Nanobody mutations against proteasome assembly chaperone 3

The surface this nanobody covers on proteasome assembly chaperone 3, from Aphidomorpha, takes in a strand near the start of the chain, a helical face near its end, and a few neighbouring loop residues. All structures and outcomes here are computed rather than measured, so read every effect on binding as a prediction.

Target sequence: MKFKTVAALLDGVHTDFVASVFEDTTFIAVTQNSKLGTLYLVKPESCTLEEQGYDIKVLFGREDDNQTSSIVSLMRALNVNSKTIISLMIENTNFRTLRAVQQVLSTLI

Starting nanobody: QLQLVESGGGLVQAGGSMRLSCAASRNVGIYLMGWHRQAPGKQRELVAKIGPLVIIYADSVKGRFTISRDNTKNTVYLQMNSLKVEDTAVYYCAADNSPLGITYWGQGTQVTVSS

Predicted complex (target, then binder):
């Protein structure tokens, strides 16, 4: 398993991106201030090919509805077809910042 | 369709400065734009990228190089200060259109840092 990493300024804030694409699983971590948030397991729902749904479960930590909404939006934009373990810990989860996160993660996976 | 034209390369002494420019043939304000470099016998490596909200630097150039852009001129700049012999390479401008998975490349400009 090989991890790809990049450090970036996201809207002026130091942000670390970590990704690994493994046989049947993708790992993604995005963190600001060196804090790793809740780990989520995200699985694509197999029944809807035209409208991608996701099943999200907490692996470790506390669930946050804003984080899960942001994670679903990000997973759709990345179009990842495998189960994903993800932590998304950024201060500002609006459309512009999530678009930027997607752009960076696309270079890693 | 998208054309990238680099300028500003050349010969410079170690410790010196140089500014590279990359002019795009059309609006690229939403793209990740930036610079890669390739030294002889080595793989092409990222130097710096800039997007609407994102700036990325390779560790080897952090603090010495500054990427910027002027959206009114569709131009991206790389200011290179405190140049080292190890910075000698061909520098390529690149534009990433991540939804399409396409990267556009310039032809490259030689930067040579002499001791």
């Amino acid at each position: 398993m090989k991890f790809k990493t990049v450090a970036a300024l996201l809207d002026g804030v130091h942000t670390d991106f970590v990704a690994s694409v493994f046989e049947d699983t993708t790992f993604i971590a995005v963190t600001q201030n060196s804090k790793l948030g809740t780990l989520y397991l995200v699985k694509p729902e197999s029944c809807t090919l035209e409208e991608q749904g996701y099943d999200i479960k907490v692996l470790f930590g506390r669930e946050d509805d804003n984080q899960t909404s942001s994670i679903v939006s990000l997973m759709r934009a990345l179009n990842v077809n495998s189960k994903t373990i993800i932590s998304l810990m950024i201060e500002n989860t609006n459309f512009r910042t999530l678009r930027a996160v997607q752009q960076v993660l696309s270079t890693l996976i | 369709q998208l054309q990238l034209v680099e300028s500003g390369g050349g010969l410079v002494q170690a410790g010196g400065s140089m500014r590279l420019s990359c002019a795009a043939s059309r609006n690229v304000g939403i793209y990740l734009m930036g610079w890669h470099r390739q030294a002889p016998g080595k793989q092409r490596e990222l130097v710096a990228k800039i997007g609407p909200l994102v700036i990325i630097y390779a560790d080897s150039v952090k603090g010495r190089f500054t990427i910027s852009r002027d959206n009114t001129k569709n131009t991206v700049y790389l200011q290179m200060n405190s140049l080292k012999v190890e910075d000698t390479a061909v520098y390529y401008c690149a534009a990433d259109n991540s939804p399409l998975g396409i990267t556009y490349w310039g032809q490259g400009t030689q930067v040579t840092v002499s001791s």

Residues are numbered sequentially along each chain, not by an antibody scheme. Each trial is compared with the parent sequence, meaning the best design up to that point.

Trial 1. Q: What do S98L and P99E do together in the binder's CDR3? A: Predicted affinity decreases. The mutations replace a small hydroxyl side chain with a hydrophobic one and a rigid proline with an acid. Neither the starting design nor the variant has a reliable position on the target, so contacts cannot explain the result.

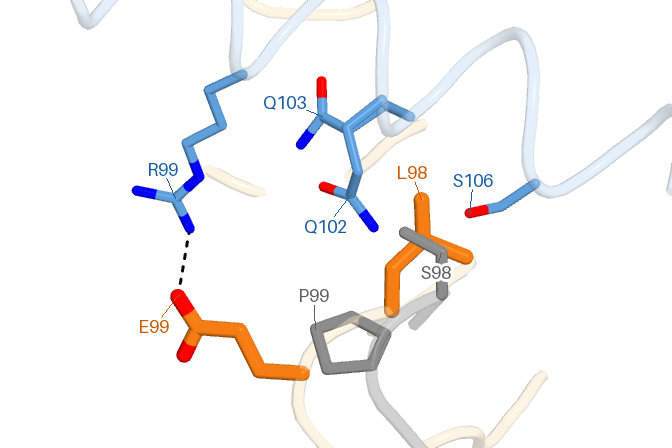
S98L and P99E are shown with target Arg99, Gln102, Gln103 and Ser106, with old side chains in gray, new ones in orange and target residues in blue. Only one of the repeated predictions is pictured each time, with dashes for its possible hydrogen bonds; the text goes by what most predictions agree on, which may be fewer bonds.

Trial 2. Q: How does L53S in CDR2 fare? A: It gives a predicted loss. Serine offers much less nonpolar surface than leucine, which may matter, but the placement of both designs is too uncertain to identify a missing contact.

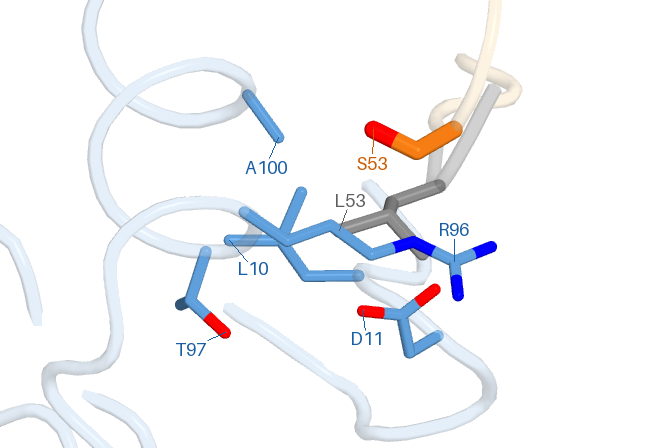
L53S is shown with target Leu10, Asp11, Arg96, Thr97 and Ala100.

Trial 3. Q: What follows from L32F in CDR1? A: A loss is predicted. The side chain stays hydrophobic but becomes a larger, flat ring. Neither version docks convincingly, leaving the cause open.

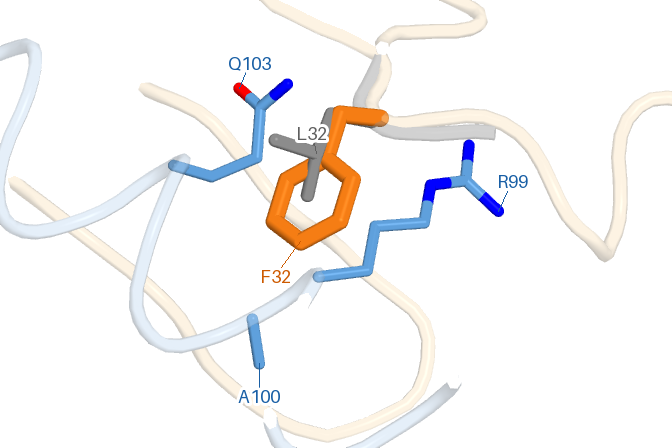
L32F is shown with target Arg99, Ala100 and Gln103, with the old binder laid onto the new pose.

Trial 4. Q: What happens when CDR1 takes both I30L and L32H? A: Predicted affinity falls. One mutation moves a side-chain branch, and the other introduces a polar ring. There are no dependable contacts to compare, and their effects cannot be separated.

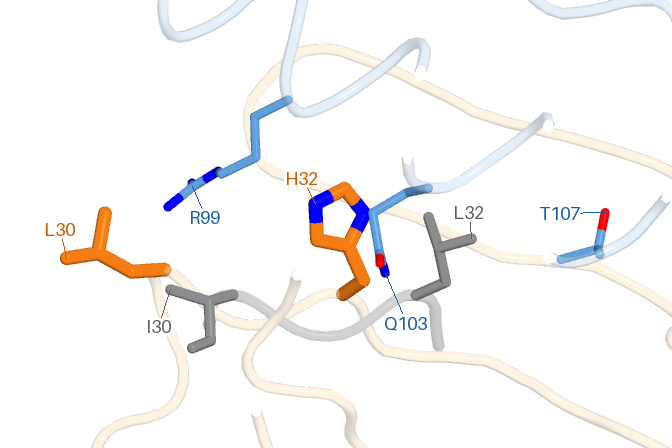
I30L and L32H appear with target Arg99, Gln103 and Thr107.

Trial 5. Q: How does L32F in CDR1 combine with V54A in CDR2? A: The pair brings a predicted loss. The binding arrangement is unresolved before and after. Since L32F is unfavorable alone, this trial says little about trimming binder Val54 to alanine.

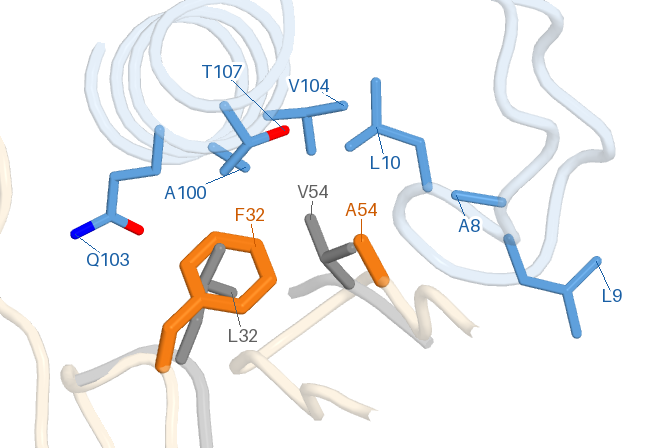
L32F and V54A appear with target residues including Ala8, Leu10, Ala100, Gln103 and Val104.

Trial 6. Q: What is the effect of V54P in CDR2? A: Predicted affinity decreases. Proline restricts the backbone and removes its amide hydrogen, either of which might hinder CDR2, though no trustworthy pose is available to support that inference.

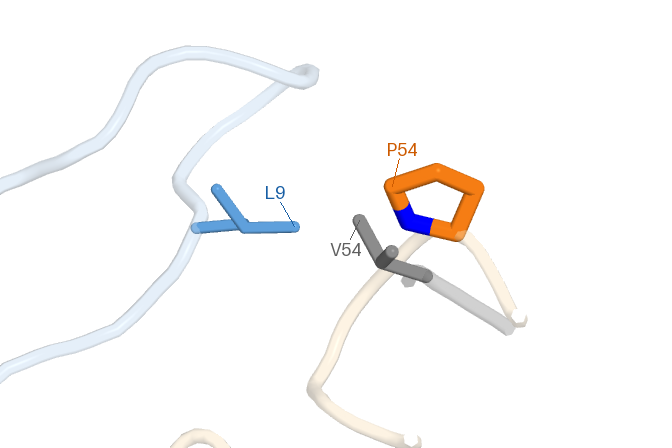
V54P is shown with target Leu9, with the old binder laid onto the new pose.

Trial 7. Q: What does D96N do in CDR3? A: The result is a predicted loss, and the starting design remains the parent sequence. Asparagine keeps roughly the shape of binder Asp96 while removing its charge. With both complexes uncertain, the role of that charge is unknown.

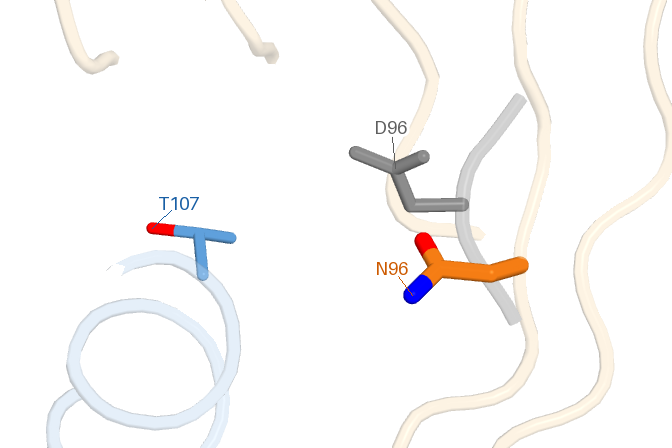
D96N is drawn with target Thr107.

Trial 8. Q: How do P52Y and I55L in CDR2 fare together? A: They give a predicted gain, and both enter the parent sequence. The binder, previously without a reliable placement, now has a defined one. Its Tyr52 rests against target Arg96 and makes a backbone hydrogen bond to target Gln103, while its Leu55 bonds backbone to backbone with Leu9 in the target's strand. Removing proline may let CDR2 settle along that strand, but neither mutation is tested alone, so the credit belongs to the pair.

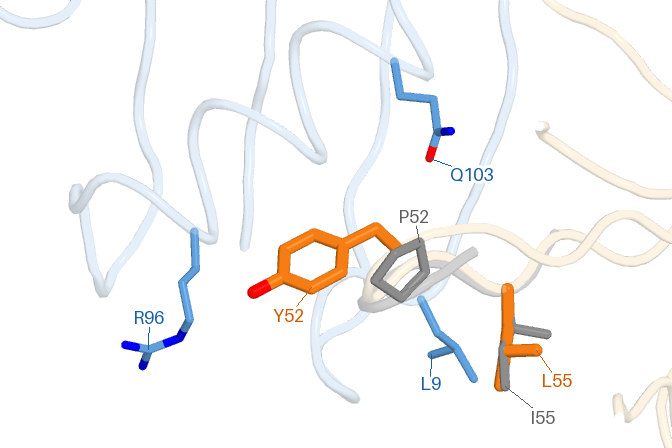
P52Y and I55L are shown with target Leu9, Arg96 and Gln103.

Trial 9. Q: What comes of L55T in CDR2 with S98L in CDR3? A: Predicted affinity declines. Binder Thr55 preserves the backbone bond to target Leu9. Where binder Ser98 lies against target Ser106, leucine also reaches target Gln103 and Thr107. Elsewhere, however, binder Leu53 and Val54 lose their packing against target Asp11 and Ala100, respectively. The extra CDR3 contact may come at the expense of the CDR2 fit, although either mutation could be responsible.

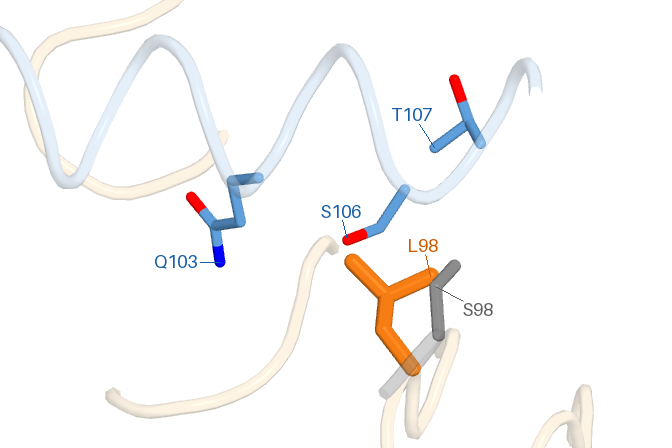
S98L is shown with target Gln103, Ser106 and Thr107.

Trial 10. Q: What does Y52D do in CDR2? A: It produces a large predicted gain and is carried forward. Tyrosine's packing against target Arg96 and its backbone bond to target Gln103 give way to a salt bridge between binder Asp52 and that same arginine. Binder Ser98 also gains a hydrogen bond to target Gln102. The likely lesson is that this positively charged spot on the helix is better matched by an opposite charge than by an aromatic ring.

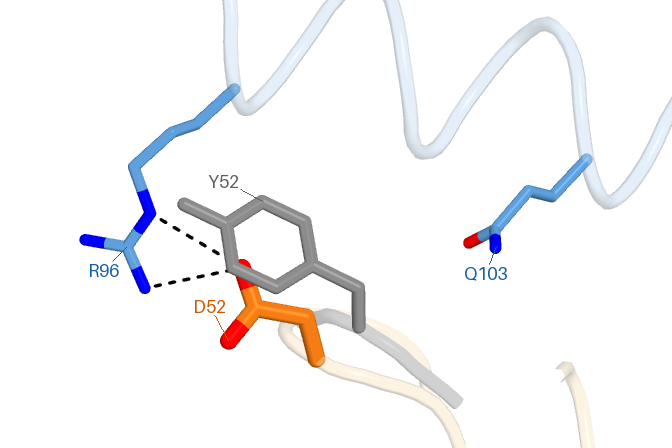
Y52D is drawn with target Arg96 and Gln103.

Trial 11. Q: What happens with L55N in CDR2 and S98Y in CDR3? A: Predicted affinity drops sharply. In the parent sequence, Leu55 pairs with the backbone of target Leu9, and Ser98 hydrogen-bonds to target Gln102. The variant can no longer be placed with confidence, so its contacts cannot show how the polar amide or the bulky ring contributes.

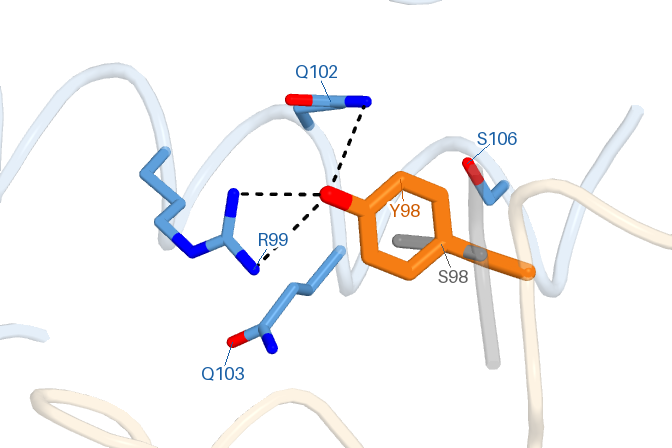
S98Y appears with target Arg99, Gln102, Gln103 and Ser106.

Trial 12. Q: How does S98L in CDR3 fare on its own? A: The predicted loss is large. Leucine lies against target Gln103 and Ser106 but has no hydroxyl to keep serine's hydrogen bond to target Gln102. The backbone of binder Ile30 also loses its bond to target Gln103. On this polar stretch of helix, hydrophobic bulk appears to be a poor exchange for hydrogen bonding.

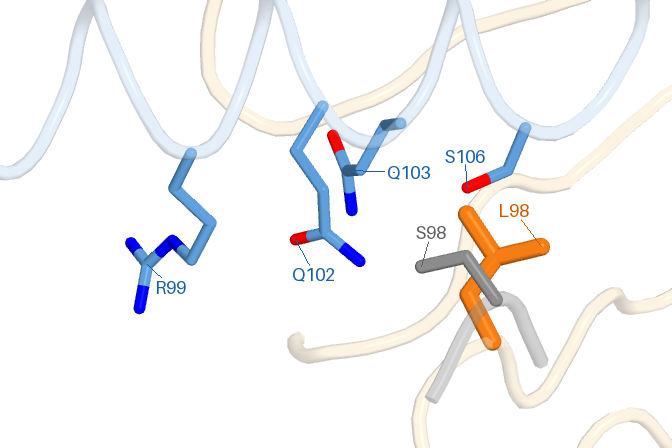
S98L is drawn with target Arg99, Gln102, Gln103 and Ser106.

Trial 13. Q: What about S98Y alone? A: Predicted affinity decreases. Binder Tyr98 retains a hydrogen bond to target Gln102, adds one to the backbone of target Ala77, and presses against target Gln102 and Ser106. These contacts do not explain the loss. Taken with the leucine result, it suggests that small size matters here as well as hydrogen bonding.

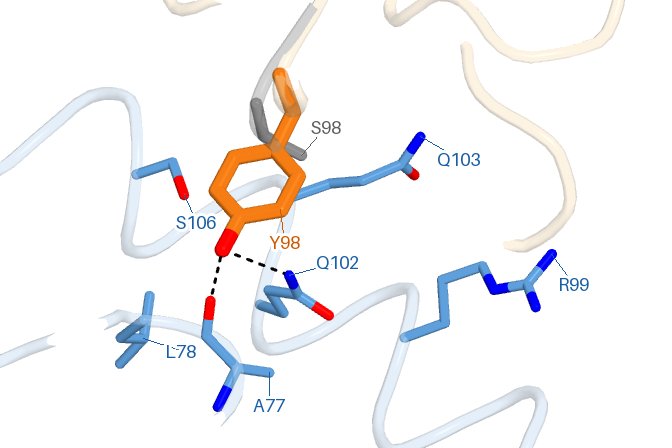
S98Y is shown with target residues including Ala77, Gln102 and Ser106.

Trial 14. Q: What is the effect of P99G in CDR3? A: Predicted affinity is essentially unchanged, and the parent sequence keeps proline. Both residues only graze target Gln102, although binder Ser98 picks up packing against target Gln103 in the variant. The proline ring seems to contribute little to this interface.

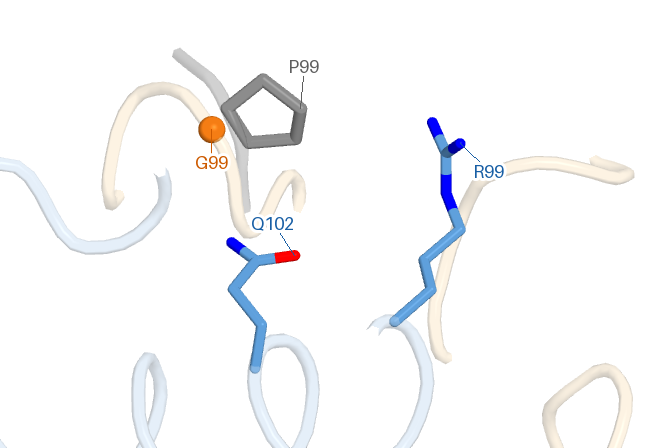
P99G appears with target Arg99 and Gln102.

Trial 15. Q: What follows from K49T in CDR2? A: The prediction stays about level, so the mutation is not kept. Binder Lys49 just brushes target Thr107, and the shorter threonine makes no lasting contact with the target. Losing so marginal an interaction apparently costs little.

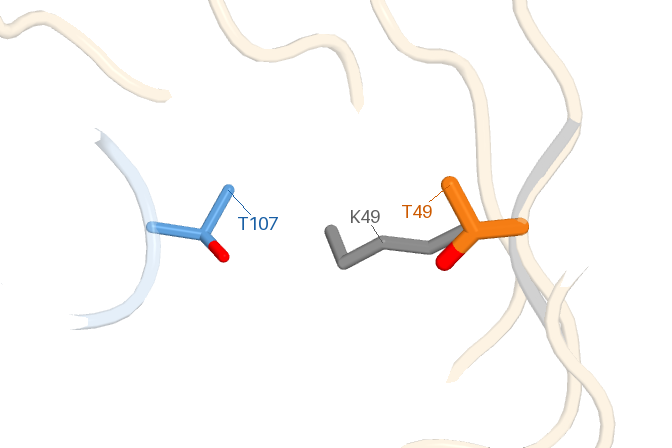
K49T is shown with target Thr107.

Trial 16. Q: How do V54Y and I56L in CDR2 fare? A: Together they cause a large predicted loss. In the parent sequence, Val54 fits against Ala100 and Val104 on the target's helix, and Ile56 against Val6 and Ala8 on its strand. The variant has no reliable pose. Tyrosine may be too large for this hydrophobic patch, or leucine may fit it less well than isoleucine, but the trial cannot distinguish these possibilities.

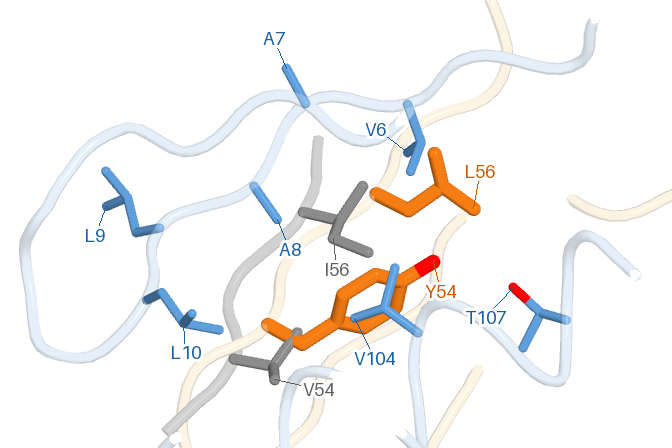
V54Y and I56L appear with target Val6 through Leu10, Val104 and Thr107.

Trial 17. Q: What does L32K do in CDR1? A: Predicted affinity falls steeply. Binder Leu32 sits against target Gln103, whereas the lysine variant finds no convincing placement. A plausible reason is that a long, charged side chain is costly to accommodate where the shorter, nonpolar leucine fits.

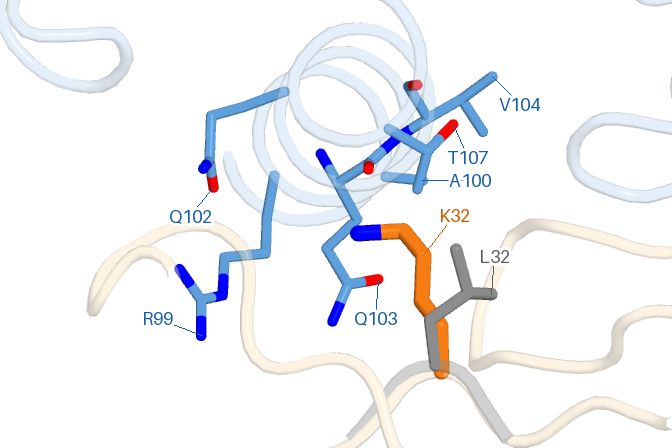
L32K is shown with target residues including Ala100, Gln103 and Val104, with the variant laid onto the earlier design's pose.

Trial 18. Q: What comes of G101R in CDR3? A: Predicted affinity increases, and the mutation joins the parent sequence. Glycine has no persistent target contact, but binder Arg101 hydrogen-bonds to the backbone of target Leu78 and lies against target Ile109. Binder Ser98 also gains packing against target Gln103 and a backbone hydrogen bond to target Ser106. Arginine probably suits this position because it combines reach, a partly nonpolar stem and a tip that donates hydrogen bonds.

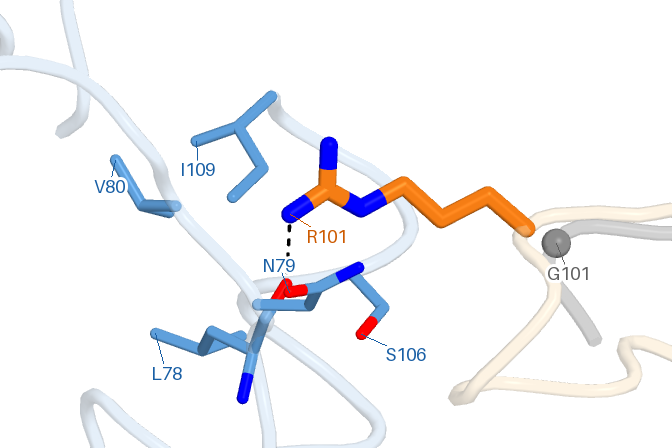
G101R is drawn with target Leu78, Asn79, Val80, Ser106 and Ile109.

Trial 19. Q: What happens with L32Y in CDR1 and K49N in CDR2? A: A large loss is predicted. Binder Tyr32 keeps leucine's packing against target Gln103 and adds a hydrogen bond to it, while Asn49 gives up lysine's faint contact with target Thr107. The binder also shifts: its Pro99 now meets target Gln103 and Val104, and its Leu100 meets target Thr107. Binder Ile30 and Ser98 lose their respective hydrogen bonds to target Gln103 and Gln102, and binder Val54 leaves target Ala100. The larger ring may force this move, though the mutations are not tested separately.

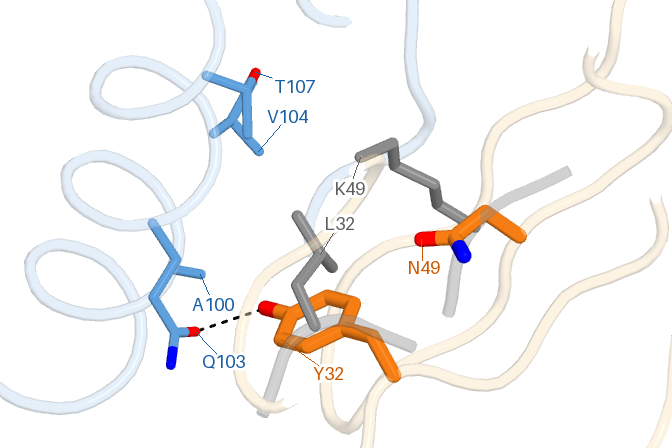
L32Y and K49N appear with target Ala100, Gln103, Val104 and Thr107.

The best design overall comes from trial 18. It differs from the start by P52D (by way of tyrosine), I55L and G101R, and it shows a large predicted gain over that design, with a confidently modelled interface.

Final nanobody: QLQLVESGGGLVQAGGSMRLSCAASRNVGIYLMGWHRQAPGKQRELVAKIGDLVLIYADSVKGRFTISRDNTKNTVYLQMNSLKVEDTAVYYCAADNSPLRITYWGQGTQVTVSS

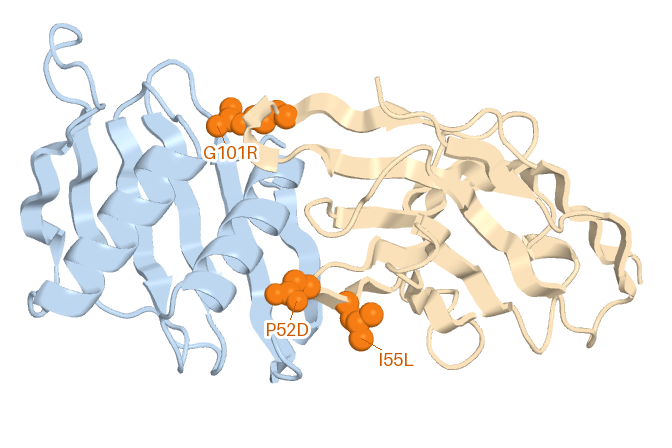
The whole final complex is shown with the target in pale blue, the binder in pale orange and the side chains that differ from the start as orange spheres.

Against this target, the predictions favor a CDR2 that combines charge pairing, backbone bonding and hydrophobic fit. Aspartate is preferred at binder position 52, opposite target Arg96. Binder Leu53 and Leu55 bond through their backbones to those of target Asp11 and Leu9, with Leu53 also lying against target Asp11 and Arg96. Branched, nonpolar side chains suit binder positions 54 and 56, where valine covers target Ala100 and Val104 and isoleucine covers target Val6 and Ala8.

Along the polar part of the helix, the predictions favor leucine at binder position 32, against target Gln103, with the backbone of binder Ile30 bonding to the same glutamine. Binder position 98 is best served by a small, polar serine, which in the final model hydrogen-bonds to target Arg99 and Gln102 and, through its backbone, to Ser106. Arginine at binder position 101 extends the interface to target Leu78 and Ile109. Binder positions 49 and 99 look more permissive, accepting threonine and glycine respectively.

The predictions argue against aromatic or positively charged replacements for binder Leu32, bulky ones for Ser98, serine at 53, proline at 54 and asparagine at 96, and against V54Y combined with I56L. They favor adding a contact where it leaves the CDR2 packing and the hydrogen bonds to the target's helix in place.